# Changing an antibody Fv against a Clostridium DNA repair polymerase

The target was a Clostridium nucleotidyltransferase/DNA polymerase involved in DNA repair, possibly just one domain of it.

Target sequence: MLSIREVINMNIDFKICDILEKKVMTTTGEEQEIWIKKFDIFTNRNLFKQFNLKDKLEEVENIKKEVLKIVQ

Starting Fv, with VH and VL each numbered sequentially: VH: QVQLQESGPGLVKPSETLSLTCTVSGYSVTGPYSVNWIRQPFGKGLEWMGYILPLGFTRFNPSLKNRVTISRDTSKNQFSLKLSSVTAADTAVYYCARDNNLTRLAYWGQGTTVTVSS VL: DIQMTQSPSSLSASVGDRVTITCRASQDIDERLNWYQQKPGKAPKLLIYYASNLQSGVPSRFSGSGSGTDYTFTISSLQPEDIATYFCQQYSLRGSTFGGGTKLEIK

Structure prediction before any mutation:
Amino acid sequence: MLSIREVINMNIDFKICDILEKKVMTTTGEEQEIWIKKFDIFTNRNLFKQFNLKDKLEEVENIKKEVLKIVQ
Amino acid sequence: QVQLQESGPGLVKPSETLSLTCTVSGYSVTGPYSVNWIRQPFGKGLEWMGYILPLGFTRFNPSLKNRVTISRDTSKNQFSLKLSSVTAADTAVYYCARDNNLTRLAYWGQGTTVTVSS
Amino acid sequence: DIQMTQSPSSLSASVGDRVTITCRASQDIDERLNWYQQKPGKAPKLLIYYASNLQSGVPSRFSGSGSGTDYTFTISSLQPEDIATYFCQQYSLRGSTFGGGTKLEIK
Repeated sequence: MLSIREVINMNIDFKICDILEKKVMTTTGEEQEIWIKKFDIFTNRNLFKQFNLKDKLEEVENIKKEVLKIVQ
Repeated sequence: QVQLQESGPGLVKPSETLSLTCTVSGYSVTGPYSVNWIRQPFGKGLEWMGYILPLGFTRFNPSLKNRVTISRDTSKNQFSLKLSSVTAADTAVYYCARDNNLTRLAYWGQGTTVTVSS
Repeated sequence: DIQMTQSPSSLSASVGDRVTITCRASQDIDERLNWYQQKPGKAPKLLIYYASNLQSGVPSRFSGSGSGTDYTFTISSLQPEDIATYFCQQYSLRGSTFGGGTKLEIK
């Protein structure tokens, strides 16, 4: 059973995935590969939580902040 | 219980385009997913062909990228594979597979055999 | 492009044996490695993802380990129903590569 906070967090994560895919679709070359790498890191966020990988979780948080700034 | 089913002609002539459809049904775990195409020549290993992401971004195996197209029809929950200029080397079982949260291929169709022959 | 070298290509073992299969990547794949079981005439079945995570419903005798370029799949006590071909897969949004497979038979 998901809590209200868990549902809110899932909705934010879906928006971040949507923006990440859009960045991948609208860029080319080296920039596109950078966005693919960011998306790839973000998709593994739950595994990073499961293994308590602090450096990887910091990368995920930085990606979230960067992506959310795009939608301002 | 996500389910995938491949369909399309079992026989394709050399130099023509192989065209397959994957129909995806059932409920999924939360999160985005990709649909992937994988093929397997009889008695041989698995070869990843490419994927399509929820908004339509595609990426292909470099050995096939000039011949392969993956697309979707969201109105029919269908995903298409097209492989151009086929030869006997393209004879294989073709699978569509859906990942779980973009990390692993948790759901596979049963596969469909395509033979390339005159 | 990442190459996956899986060994051995075939293996014969007795019920109850510990079975080990390895995959080596041509470069560091950051534990983005999955293991699949394929029985004759069937699609592959996911067993292990992210090098060491057991997929839901998969028996605990299956395990995976490794980091960097070297990964290991283990069956702790072989059962008759484990006769299959096993594949590793490097999987990421940059692309994917399967290992050549290991055909496992019971003596």

All structures and outcomes here were computed with a structural model, and none was verified by measurement.

## VH Leu102Tyr + VL Leu93Tyr

Our model estimated that VH Leu102Tyr + VL Leu93Tyr diminished binding. In the starting design, VH Leu102 in CDR-H3 lay against target Phe39 and Thr43. VL Leu93 in CDR-L3 met target Phe39 and Asp40, with a backbone hydrogen bond to the latter.

The mutant could not be placed reliably on the target. Two larger rings may have crowded the space around Phe39, though neither change could be blamed individually.

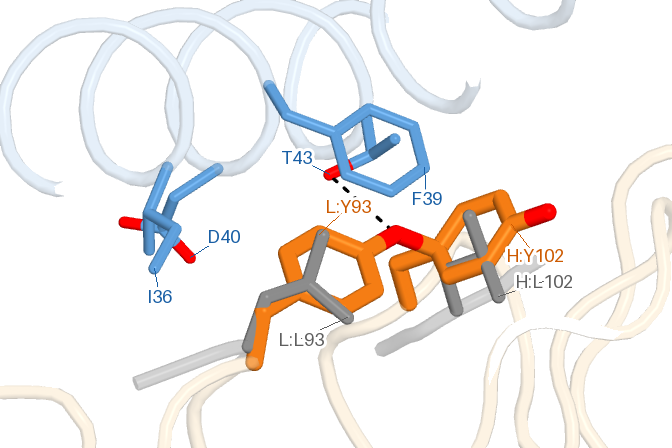
VH Leu102Tyr + VL Leu93Tyr near target Ile36, Phe39, Asp40 and Thr43, with old side chains in gray, new ones in orange and target residues in blue. Each close-up shows one of several predicted models, with close polar atoms joined by dashes; the text counts only contacts that most of the models share.

## VH Leu55Asn

Predicted binding strength for the VH Leu55Asn mutant was far lower than for the running best, still the starting design. This CDR-H2 leucine had rested on target Asp18, Glu21 and Lys22 and made a backbone hydrogen bond to Glu21.

With asparagine, the model found no convincing pose. Charged residues such as glutamate and lysine have nonpolar carbon stems, which leucine probably covered better than a polar amide could.

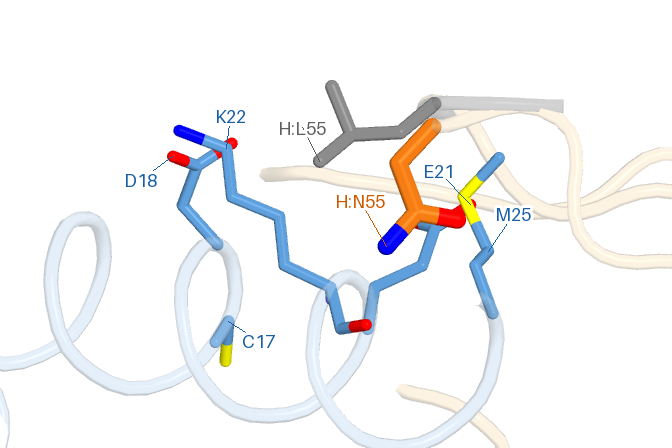
VH Leu55Asn laid onto the earlier design's pose, beside target Cys17, Asp18, Glu21, Lys22 and Met25.

## VH Pro32Leu

With VH Pro32Leu, predicted affinity diminished versus the running best. The CDR-H1 proline had nestled against target Phe14 and Cys17, whereas the mutant's position was uncertain. Leucine is also nonpolar, so the loss may have reflected proline's compact shape or its ability to stiffen the loop.

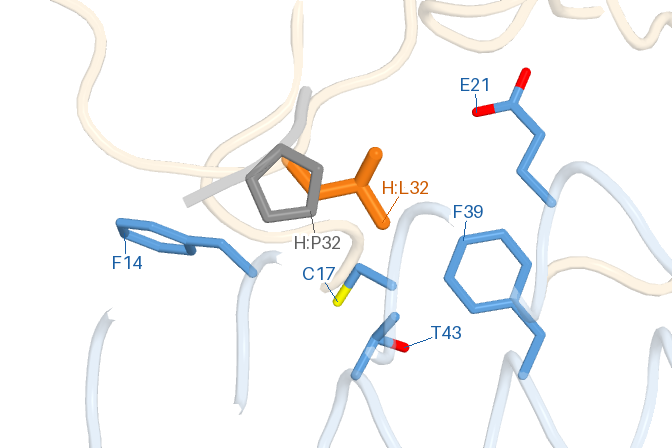
VH Pro32Leu with target Phe14, Cys17, Glu21, Phe39 and Thr43.

## VH Arg59Leu + VH Asn101Ile

The next mutant tried VH Arg59Leu + VH Asn101Ile, and binding dropped sharply, per the model. VH Arg59 in CDR-H2 had formed a salt bridge with target Glu33, while VH Asn101 in CDR-H3 only grazed target Thr43.

No dependable pose emerged. Leucine cannot pair with a negative charge, so losing the bridge was a plausible cost, but this mutant alone could not separate the two changes.

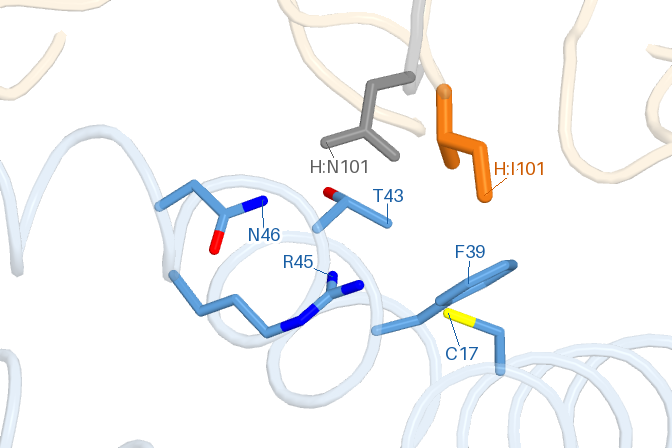
VH Asn101Ile, one of the two changes, with target Cys17, Phe39, Thr43, Arg45 and Asn46.

## VH Leu55Phe

VH Leu55Phe weakened predicted binding. The leucine's contacts with target Asp18, Glu21 and Lys22 gave way to an unresolved pose. Phenylalanine did less harm than asparagine had, suggesting that nonpolar character helped here but that leucine's smaller, branched shape fitted better than a flat ring.

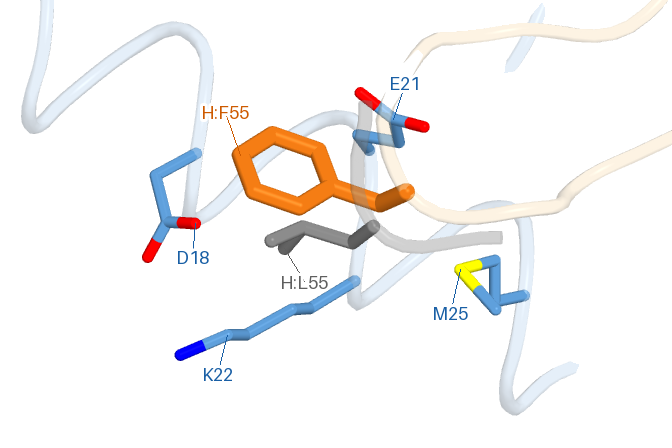
VH Leu55Phe beside target Asp18, Glu21, Lys22 and Met25.

## VH Asn101Ile

Put simply, VH Asn101Ile on its own was predicted to make the binder stick less tightly. The asparagine's faint contact with target Thr43 offered little explanation, and the mutant had no trustworthy pose to inspect. A branched, nonpolar side chain may have disturbed CDR-H3.

The loss was smaller than when VH Arg59Leu came along, which suggested that removing the arginine had added to the damage.

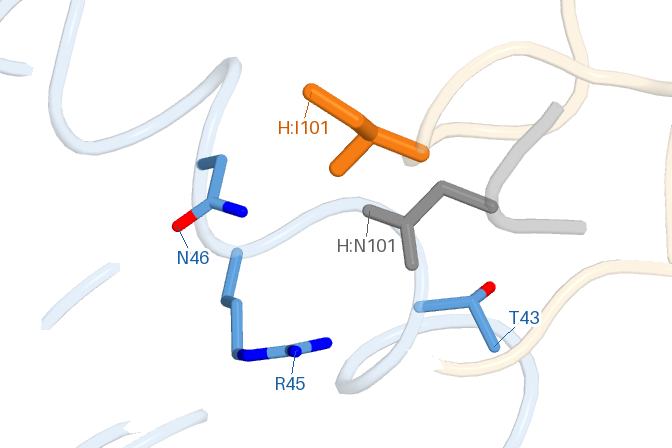
VH Asn101Ile near target Thr43, Arg45 and Asn46.

## VH Gly56Val

The model estimated that VH Gly56Val reduced binding. This CDR-H2 glycine had hydrogen-bonded to target Glu21 through its backbone, and the valine mutant did not settle into a clear pose. Glycine permits backbone angles that valine resists, so the change may have distorted the turn that held Glu21.

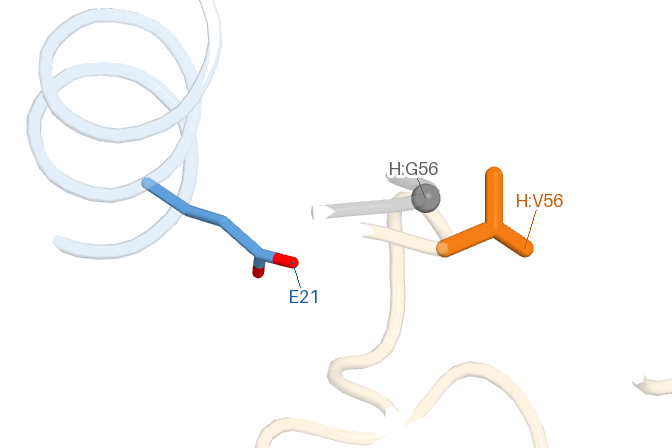
VH Gly56Val next to target Glu21.

## VH Asn100Glu

Computed binding strength for the VH Asn100Glu mutant was higher than for the running best. Neither residue at this CDR-H3 position kept up a contact with the target, so the contacts did not explain the gain. An indirect effect on loop shape or charge was possible. This mutant became the running best.

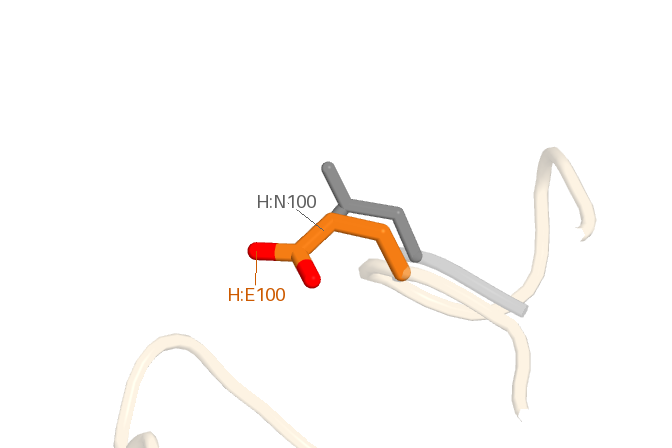
VH Asn100Glu, with no target residue close enough to be drawn.

## VH Phe57Tyr

For VH Phe57Tyr, modelled affinity fell below that of the running best. The CDR-H2 phenylalanine had spread across target Glu21, Val24, Met25, Gln32 and Ile36. Tyrosine kept the first three and the backbone hydrogen bond to Glu21, but no longer reached Gln32 or Ile36. Its hydroxyl lengthens the side chain and may have been hard to accommodate in this largely nonpolar patch.

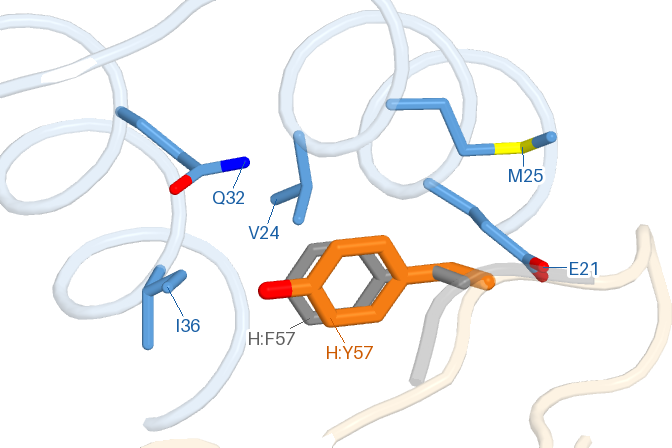
VH Phe57Tyr among target Glu21, Val24, Met25, Gln32 and Ile36.

## VH Val29Ile + VH Leu55Asn

When VH Val29Ile + VH Leu55Asn was tried, predicted binding dropped steeply. VH Val29 in CDR-H1 had only brushed target Met10 and Phe14, while VH Leu55 had covered target Asp18, Glu21 and Lys22.

The model could not position the mutant with confidence. VH Leu55Asn had already caused a large loss alone, making it the likelier cause and leaving the isoleucine's effect unknown.

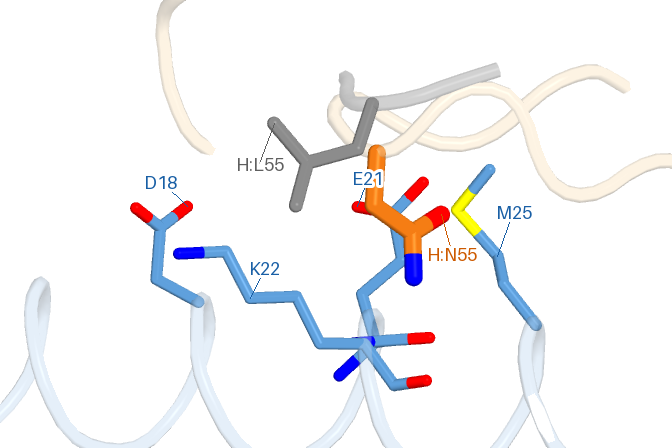
VH Leu55Asn, one of the two changes, laid onto the earlier design's pose near target Asp18, Glu21, Lys22 and Met25.

## VL Tyr50Val

VL Tyr50Val greatly weakened computed binding. The CDR-L2 tyrosine had lain across target Leu47, Phe48 and Phe51, but valine reached only Leu47. The nearby hydrogen bond from VL Asn53 to target Gln50 also disappeared. This aromatic patch apparently needed a broad ring, and a short nonpolar side chain could not span it.

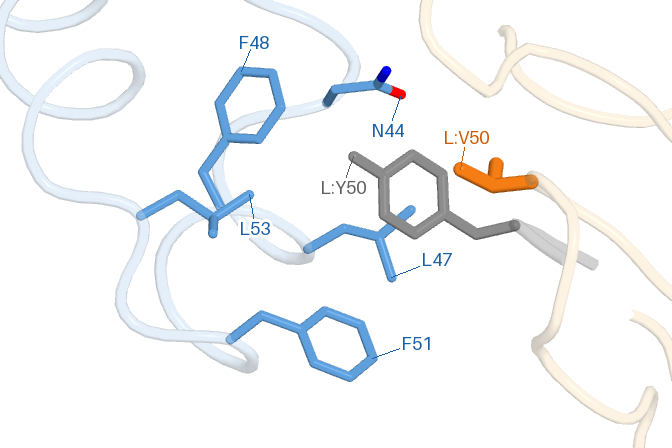
VL Tyr50Val with target Asn44, Leu47, Phe48, Phe51 and Leu53.

## VH Gly31Ser + VL Arg94Leu

In short, VH Gly31Ser + VL Arg94Leu was expected to make the binder stick more tightly. At VH position 31 in CDR-H1, glycine and serine both just skimmed target Phe14. In CDR-L3, VL Arg94 had hardly met target Ile36, whereas leucine settled against both Ile36 and Lys37.

Leucine plausibly suited the isoleucine and the lysine's carbon stem, while removing a positive charge near that lysine. Neither change was tested alone, however, so the credit stayed with the pair. Both were carried into the new running best.

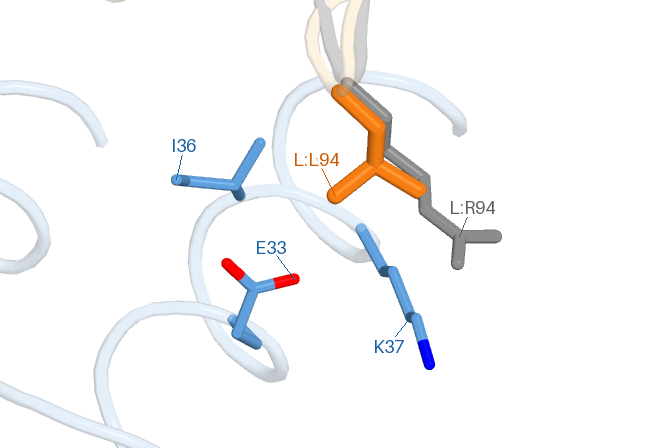
VL Arg94Leu, one of the two changes, beside target Glu33, Ile36 and Lys37.

## VL Ser92His

Our model estimated that VL Ser92His lowered binding. Both residues at this CDR-L3 position made only glancing contact with target Asp40, but contacts shifted elsewhere. VL Tyr91 gained a hydrogen bond to target Asn44, VL Leu93 reached Lys37, and VL Leu94 reached Phe39.

Meanwhile, VH Leu53 lost target Phe39, and VH Phe57 lost target Gln32 and Ile36. The bulkier histidine may have nudged the Fv toward VL contacts at the expense of more useful VH ones.

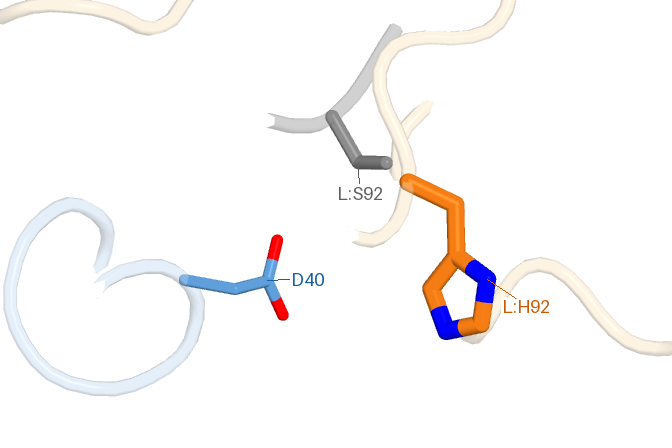
VL Ser92His near target Asp40.

## VL Leu93Phe

Binding strength for the VL Leu93Phe mutant was predicted to be much lower than for the running best. Phenylalanine still met target Phe39 and Asp40 and added Ile36, while VH Thr103 gained contact with target Leu47. However, the backbone hydrogen bond to Asp40 was lost.

The ring may have pushed the loop out of position, at a cost the extra packing could not repay. That reading also fitted the earlier loss with tyrosine here, although that mutant carried another change.

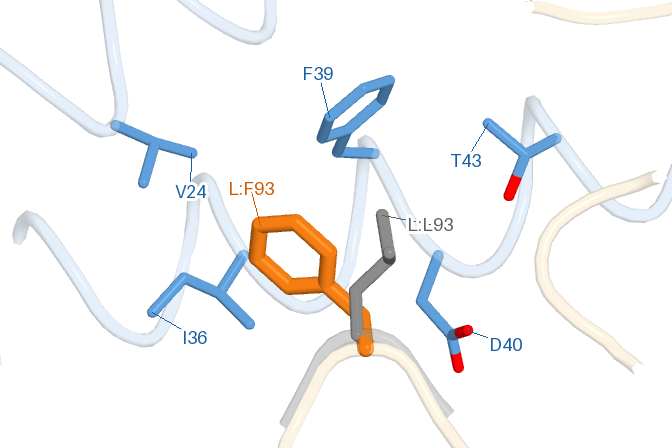
VL Leu93Phe among target Val24, Ile36, Phe39, Asp40 and Thr43.

## VL Arg32Gln

With VL Arg32Gln, predicted affinity improved over the running best. The CDR-L1 arginine had formed a salt bridge with target Asp40, and glutamine made a hydrogen bond to the same residue.

That swap did not by itself explain the gain. A shorter, neutral side chain may have satisfied Asp40 while being less costly to hold still and pull out of water. The change was kept in the running best.

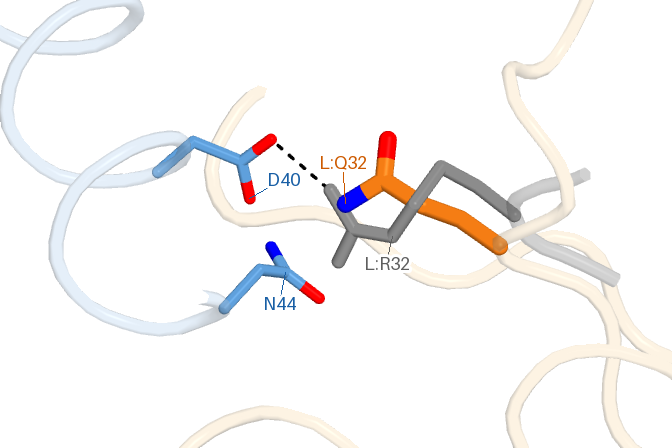
VL Arg32Gln with target Asp40 and Asn44.

## VH Thr30Pro + VH Phe57His

Here the mutant tried VH Thr30Pro + VH Phe57His, and binding held roughly steady, per the model. Proline in CDR-H1 loosened the threonine's contact with target Met10. Histidine retained target Glu21, Val24 and Met25 and the backbone hydrogen bond, but lost target Gln32 and Ile36. VH Arg59 also left target Ile36, while VL Leu93 picked it up and VL Leu94 gained target Asp40.

Tyrosine at VH position 57 had lost the same two contacts and fared worse, so those contacts were probably not the whole story. Histidine's smaller ring may have fitted more easily, or the two changes may have offset each other. Neither was carried forward.

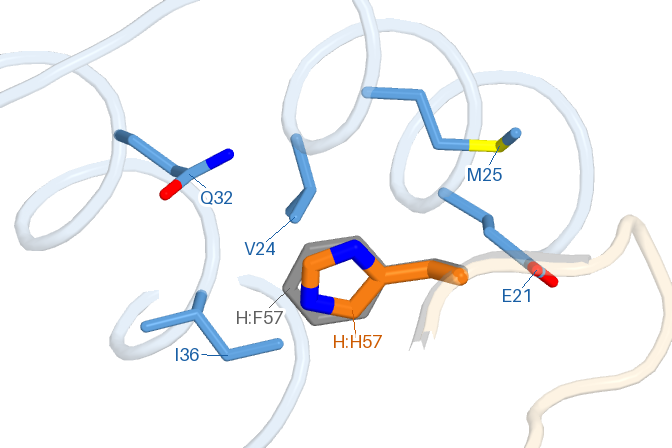
VH Phe57His, one of the two changes, among target Glu21, Val24, Met25, Gln32 and Ile36.

## The overall best design

The best design carried VH Gly31Ser + VH Asn100Glu + VL Arg32Gln + VL Arg94Leu. It was predicted to bind far better than the starting Fv, and its interface was modelled with confidence.

Final sequence: VH: QVQLQESGPGLVKPSETLSLTCTVSGYSVTSPYSVNWIRQPFGKGLEWMGYILPLGFTRFNPSLKNRVTISRDTSKNQFSLKLSSVTAADTAVYYCARDENLTRLAYWGQGTTVTVSS VL: DIQMTQSPSSLSASVGDRVTITCRASQDIDEQLNWYQQKPGKAPKLLIYYASNLQSGVPSRFSGSGSGTDYTFTISSLQPEDIATYFCQQYSLLGSTFGGGTKLEIK

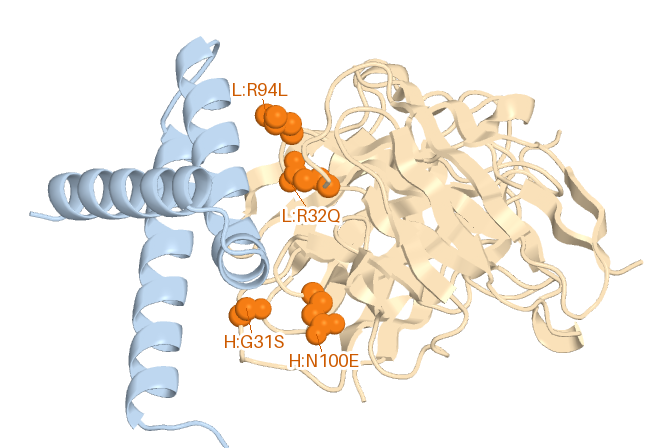
The whole final complex, with the target in pale blue, the binder in pale orange and side chains that differ from the start as orange spheres.

## What this target wants from a binder

On the VH side, the predictions favored a CDR-H2 that gripped target Glu21 through the backbone of VH Leu55, Gly56 and Phe57. That meant a medium-sized aliphatic side chain at 55, glycine at 56 and a ring no larger than phenylalanine at 57, over target Val24 and Met25. They also favored keeping compact VH Pro32 against target Phe14 and Cys17, and probably VH Arg59 paired with target Glu33.

On the VL side, they favored a broad aromatic at VL 50 over target Leu47, Phe48 and Phe51, and a neutral hydrogen-bonding glutamine at VL 32 for target Asp40. Leucines at VL 93, VL 94 and VH 102 covered the helix face from target Ile36 to Thr43, although only VL 93 was changed in isolation. Glutamate was preferred at VH 100, for reasons the contacts left open.

The predictions argued against asparagine or phenylalanine at VH 55, tyrosine at VH 57, isoleucine at VH 101, shrinking VL 50, and added bulk at VH 32, VH 56, VL 92 or VL 93. Throughout, they tended to favor side chains that fitted without displacing backbone hydrogen bonds or neighboring contacts.